Side-chain replacements in a minibinder against a bacterial SH3 domain

A tyrosine on one strand of the target, an SH3 domain-containing protein from Burkholderiaceae, marks a site where small hydrophobic side chains lie among aspartates and lysines. A helical minibinder of 75 residues meets this surface, chiefly through its second helix. All structures and outcomes here are computed, and none is confirmed by experiment.

Target sequence: MTRFLLLAALVVMFSACSKYRDEQWTALQDMPAFAEPNDDRTQPIFTIGKGESCVPLTDRVAKIYAYTQVRCESGTGWVLDDFFDKRGGK

Starting binder: SELEEFRREAERYIREGDVVELVKHIQRFKRQQESRAGRQAVVQVVRELLAEYGSQNPRIREKLKNRLQDPTFLQ

Each variant carries one replacement and is compared with the template, meaning the best design so far. The starting binder is the first template.

1. The binder is altered by R28E, and its predicted grip on the target loosens. In helix 2, R28 forms a salt bridge with target D81 while lying near target K86. The glutamate variant cannot be placed reliably, plausibly because its negative charge is repelled by target D81 and D82.

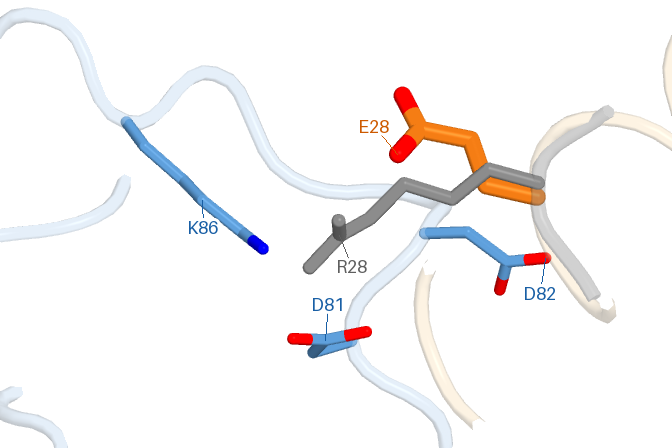
R28E beside target D81, D82 and K86, with the old side chain in gray, the new one in orange and target residues in blue. The close-ups each come from a single predicted structure, whose polar contacts are dashed; the description keeps to bonds found in a majority of the models.

2. The V20Q variant is dropped, as it is predicted to bind far worse. Binder V20, in helix 2, rests against target D59 and V61. No dependable arrangement emerges with glutamine, which may be too long and polar for this spot.

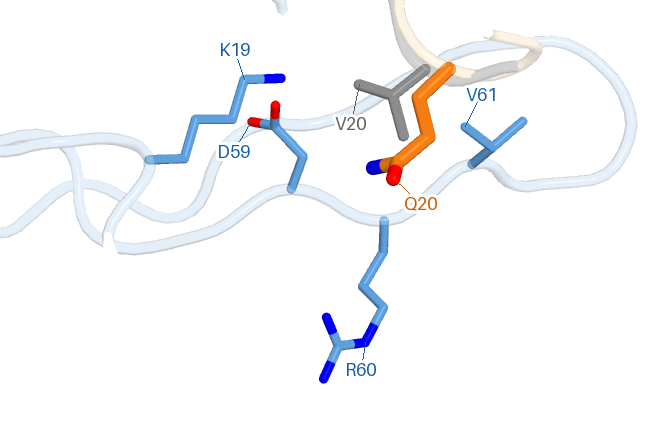
V20Q with target K19, D59, R60 and V61.

3. Modelling suggests that K24Y greatly hinders recognition of the target. From helix 2, K24 makes salt bridges to target D59 and D81, hydrogen-bonds to target Y20 and T68, and lies against target A66. The variant's binding mode is uncertain, but a bulky, neutral ring is unlikely to satisfy these partners as a flexible cation does.

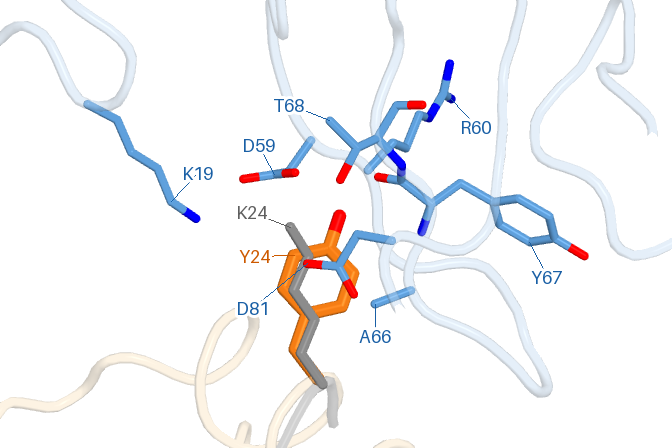
K24Y laid onto the template's pose, among target residues including D59, A66, T68 and D81.

4. R28K is expected to leave the strength of the complex about unchanged, so the template stays. Lysine gives up the salt bridge to target D81 and touches target D82 instead. That bridge therefore seems dispensable, and the cost of R28E more likely comes from reversing the charge.

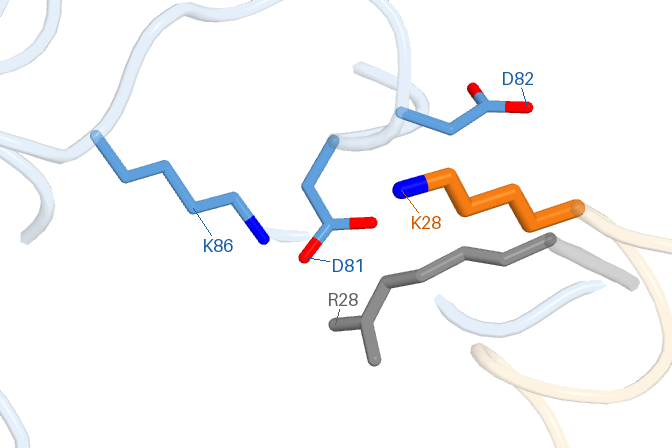
R28K with target D81, D82 and K86.

5. The R31F variant is classed as roughly neutral for predicted affinity and is not adopted. R31, in helix 2, pairs with target D82 and leans on target F83, whereas phenylalanine only grazes target Y65 and D82. Elsewhere, binder V19 and R67 lose contacts, while binder K63 reaches target V61 and A62, and binder N66 meets target K63. These gains may offset the losses.

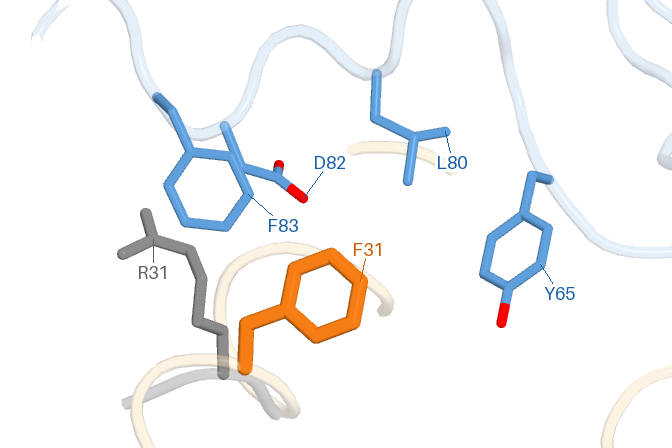
R31F with target Y65, L80, D82 and F83.

6. The replacement V19L tightens the binder's modelled grip and enters the template. Like valine, leucine at this helix 2 position touches target V61, and binder V23 now does so too. The longer side chain probably allows closer hydrophobic packing around the target valine.

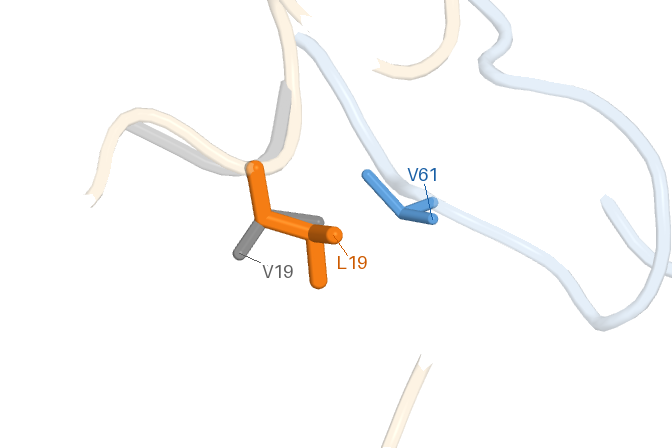
V19L with target V61.

7. The V20R variant is discarded, with far worse predicted binding. Valine's fit against target D59 and V61 gives way to a poorly defined complex. Although arginine could in principle pair with the aspartate, the position appears to need a compact, nonpolar group.

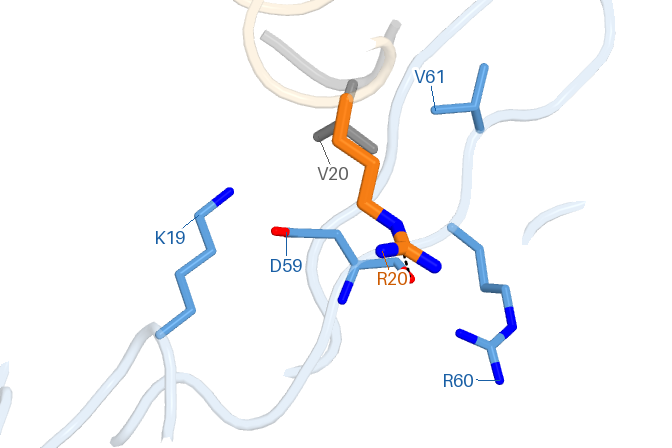
V20R with target K19, D59, R60 and V61.

8. The calculations suggest that K24E severely impairs recognition, and they settle on no clear binding mode. Where lysine bridges target D59 and D81, glutamate would put a negative charge between acidic groups, presumably turning attraction into repulsion.

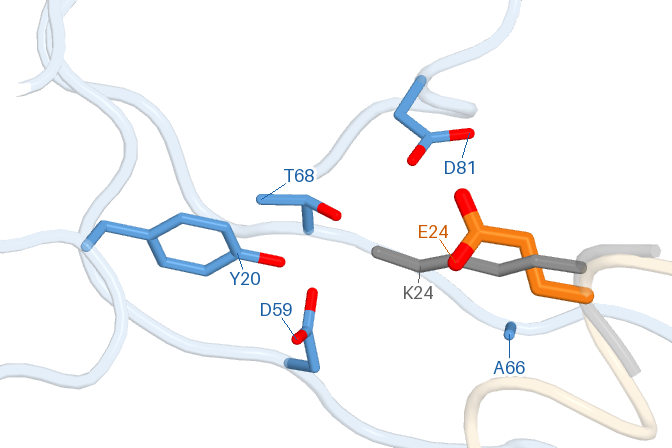
K24E laid onto the template's pose, with target Y20, D59, A66, T68 and D81.

9. Q27D is expected to weaken the complex greatly. Q27, in helix 2, lies against target Y65 and hydrogen-bonds to the backbone of target A66. The variant's contacts cannot be assigned with confidence. Aspartate is shorter, has no side-chain hydrogen-bond donor and brings negative charge toward target D81 and D82, any of which could matter.

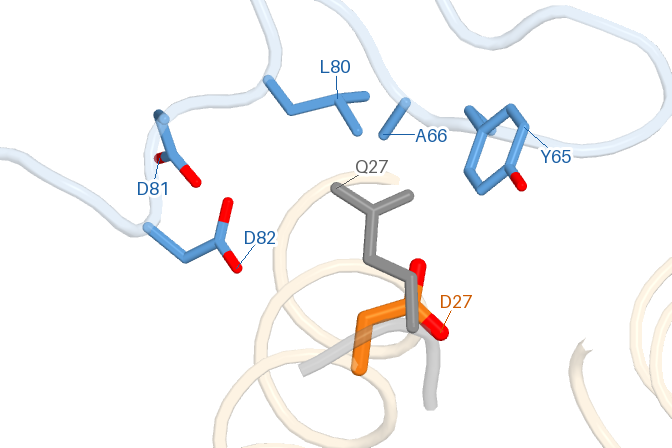
Q27D with target Y65, A66, L80, D81 and D82.

10. R31F, now made on the template containing L19, is classed as reducing predicted affinity. Phenylalanine touches target D82 but loses arginine's salt bridge to it and the contact with target F83. Binder K63 gains contact with target V61 as binder L19 loses it, and binder D70 no longer pairs with target K63. Disturbing the leucine's packing may be why a previously neutral replacement now carries a cost.

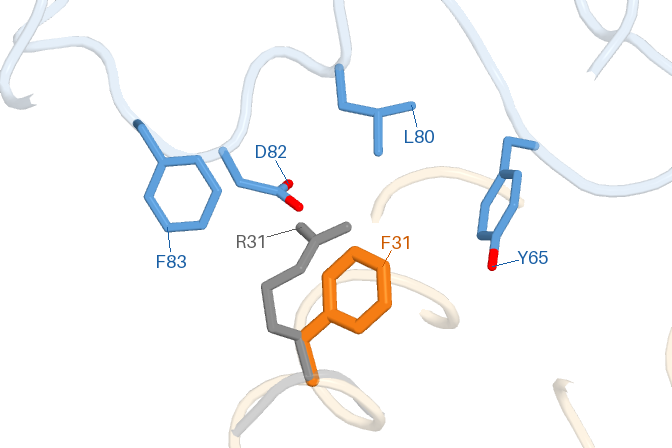
R31F beside target Y65, L80, D82 and F83.

11. With Q27F, the binder's computed hold on the target loosens. The ring preserves contact with target Y65 but not the hydrogen bond to the backbone of target A66. Binder L19, R31 and D70 also lose interactions with target V61, F83 and K63, respectively. Contact with the tyrosine alone seems insufficient.

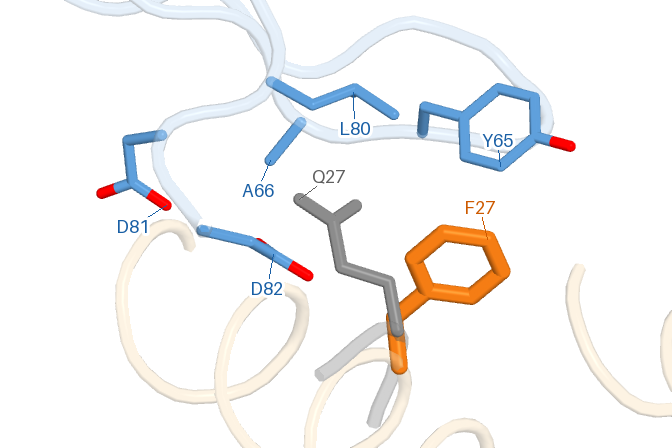
Q27F with target Y65, A66, L80, D81 and D82.

12. The K24H variant is set aside, being predicted to bind far worse. It has no trustworthy placement on the target. Histidine is shorter than lysine and mostly uncharged, so it probably cannot sustain the network with target Y20, D59, T68 and D81.

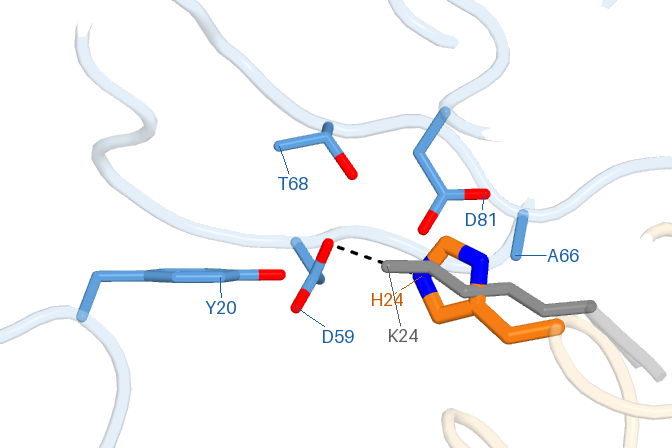
K24H with target Y20, D59, A66, T68 and D81.

13. Modelling indicates that R31L strongly hinders recognition. Arginine's contacts with target D82 and F83 give way to an unresolved interface. Losing the salt bridge is a likely contributor, but phenylalanine also loses it and fares better, a difference the contacts do not explain.

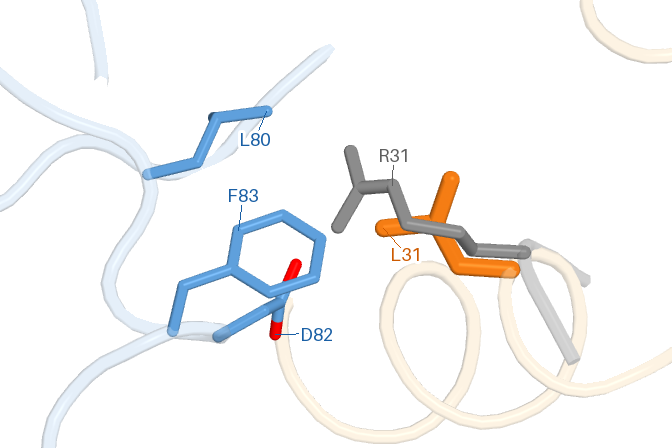
R31L with target L80, D82 and F83.

14. Q27H is expected to strengthen the complex, and it joins L19 in the template. Histidine stays against target Y65, and the backbone hydrogen bond moves from target A66 to I64. The gain comes even though binder V23 leaves target V61 and binder R31 leaves target F83. Comparison with Q27F suggests that a ring suits this position when it can also form a hydrogen bond.

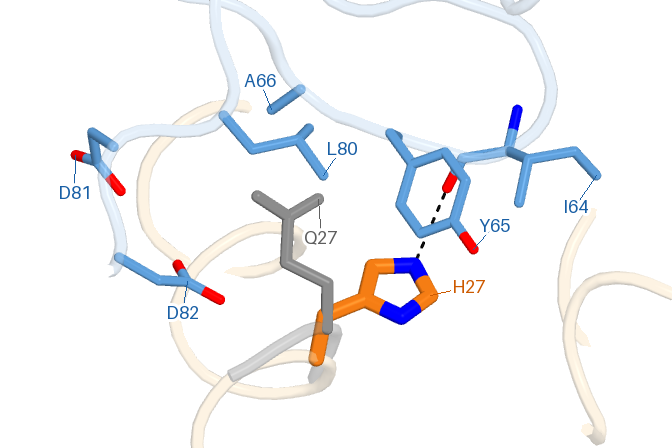
Q27H among target residues including I64, Y65 and A66.

15. The E21M variant is classed as sharply reducing predicted affinity. E21, in helix 2, forms a salt bridge with target K19 despite lying near target D59, whereas methionine finds no lasting partner. Binder R67 gains contact with target K63, and binder K24 is no longer close to target K19, but the lost charge pair apparently outweighs these shifts.

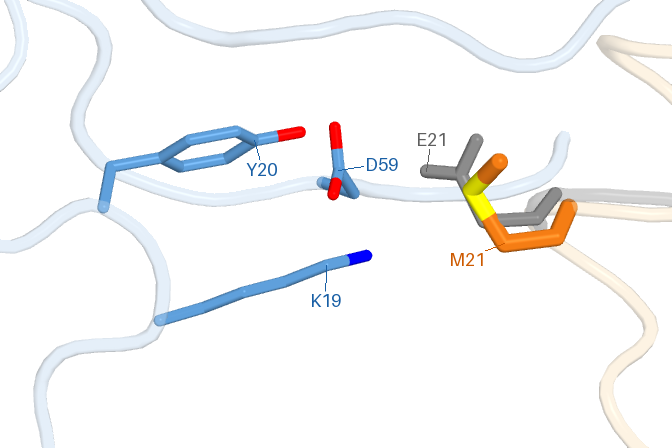
E21M with target K19, Y20 and D59.

16. The binder is again altered by V20R, this time with H27 present, and its predicted grip is again much looser. No convincing complex replaces the one in which valine meets target D59 and V61. As with glutamine, length and polarity are the likely obstacles.

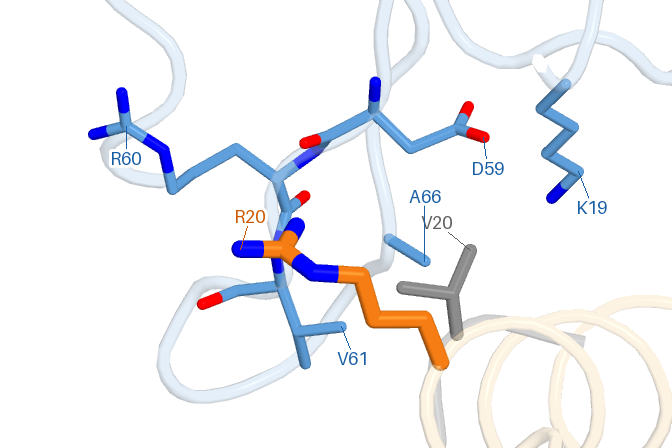
V20R laid onto the template's pose, with target K19, D59, R60, V61 and A66.

17. The K63W variant is kept, with far better predicted binding. Binder K63, in helix 4, has no persistent contact in the template, while tryptophan hydrogen-bonds to the backbone of target K63 and I64. Binder R67 gains contact with target I64 but loses its hydrogen bond to target A62. Binder R28 stops packing against target D82, and binder D70 loses its salt bridge to target K63. Firmer anchoring of the target loop around I64 plausibly outweighs these losses.

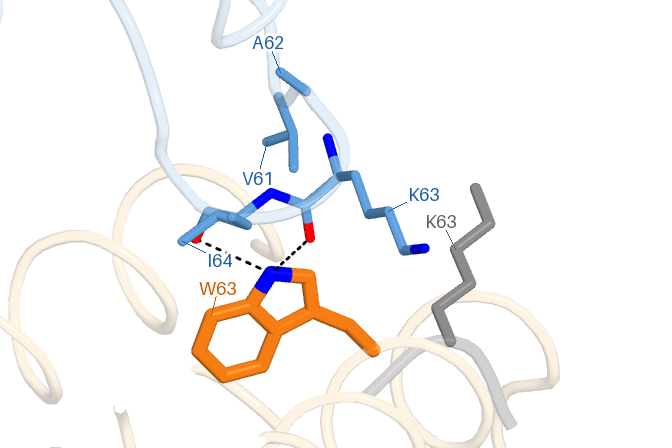
Binder K63W with target V61, A62, K63 and I64.

The best design overall carries V19L, Q27H and K63W. It is predicted to bind far better than the starting binder, and its interface is modelled with confidence.

Final binder: SELEEFRREAERYIREGDLVELVKHIHRFKRQQESRAGRQAVVQVVRELLAEYGSQNPRIREWLKNRLQDPTFLQ

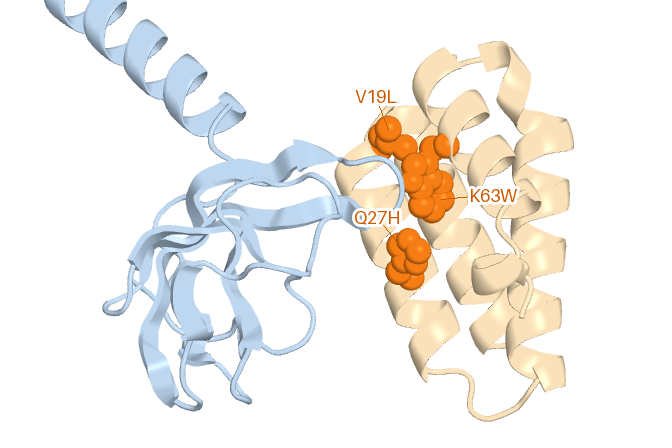
The final complex, with the target in pale blue, the binder in pale orange and the side chains changed by V19L, Q27H and K63W as orange spheres.

The predictions favor a binder whose second helix matches the target's charges. Binder K24 sits between target D59 and D81, and binder E21 pairs with target K19. Near target D81 and D82, binder position 28 accepts arginine or lysine, while arginine is the safest choice tested at 31. Around target V61, the preferred binder side chains are aliphatic, with leucine at 19 and a compact valine at 20, and binder V23 covers target Y65 and A66. Histidine at binder position 27 and tryptophan at 63 add aromatic residues that hydrogen-bond to the backbone of the target's K63–I64 loop.

The same predictions disfavor long polar side chains at binder position 20, methionine at 21, aromatic or acidic residues at 24, aspartate or phenylalanine at 27, and glutamate at 28. The hydrophobic replacements tested at 31 are neutral at best, and their cost can depend on the rest of the binder.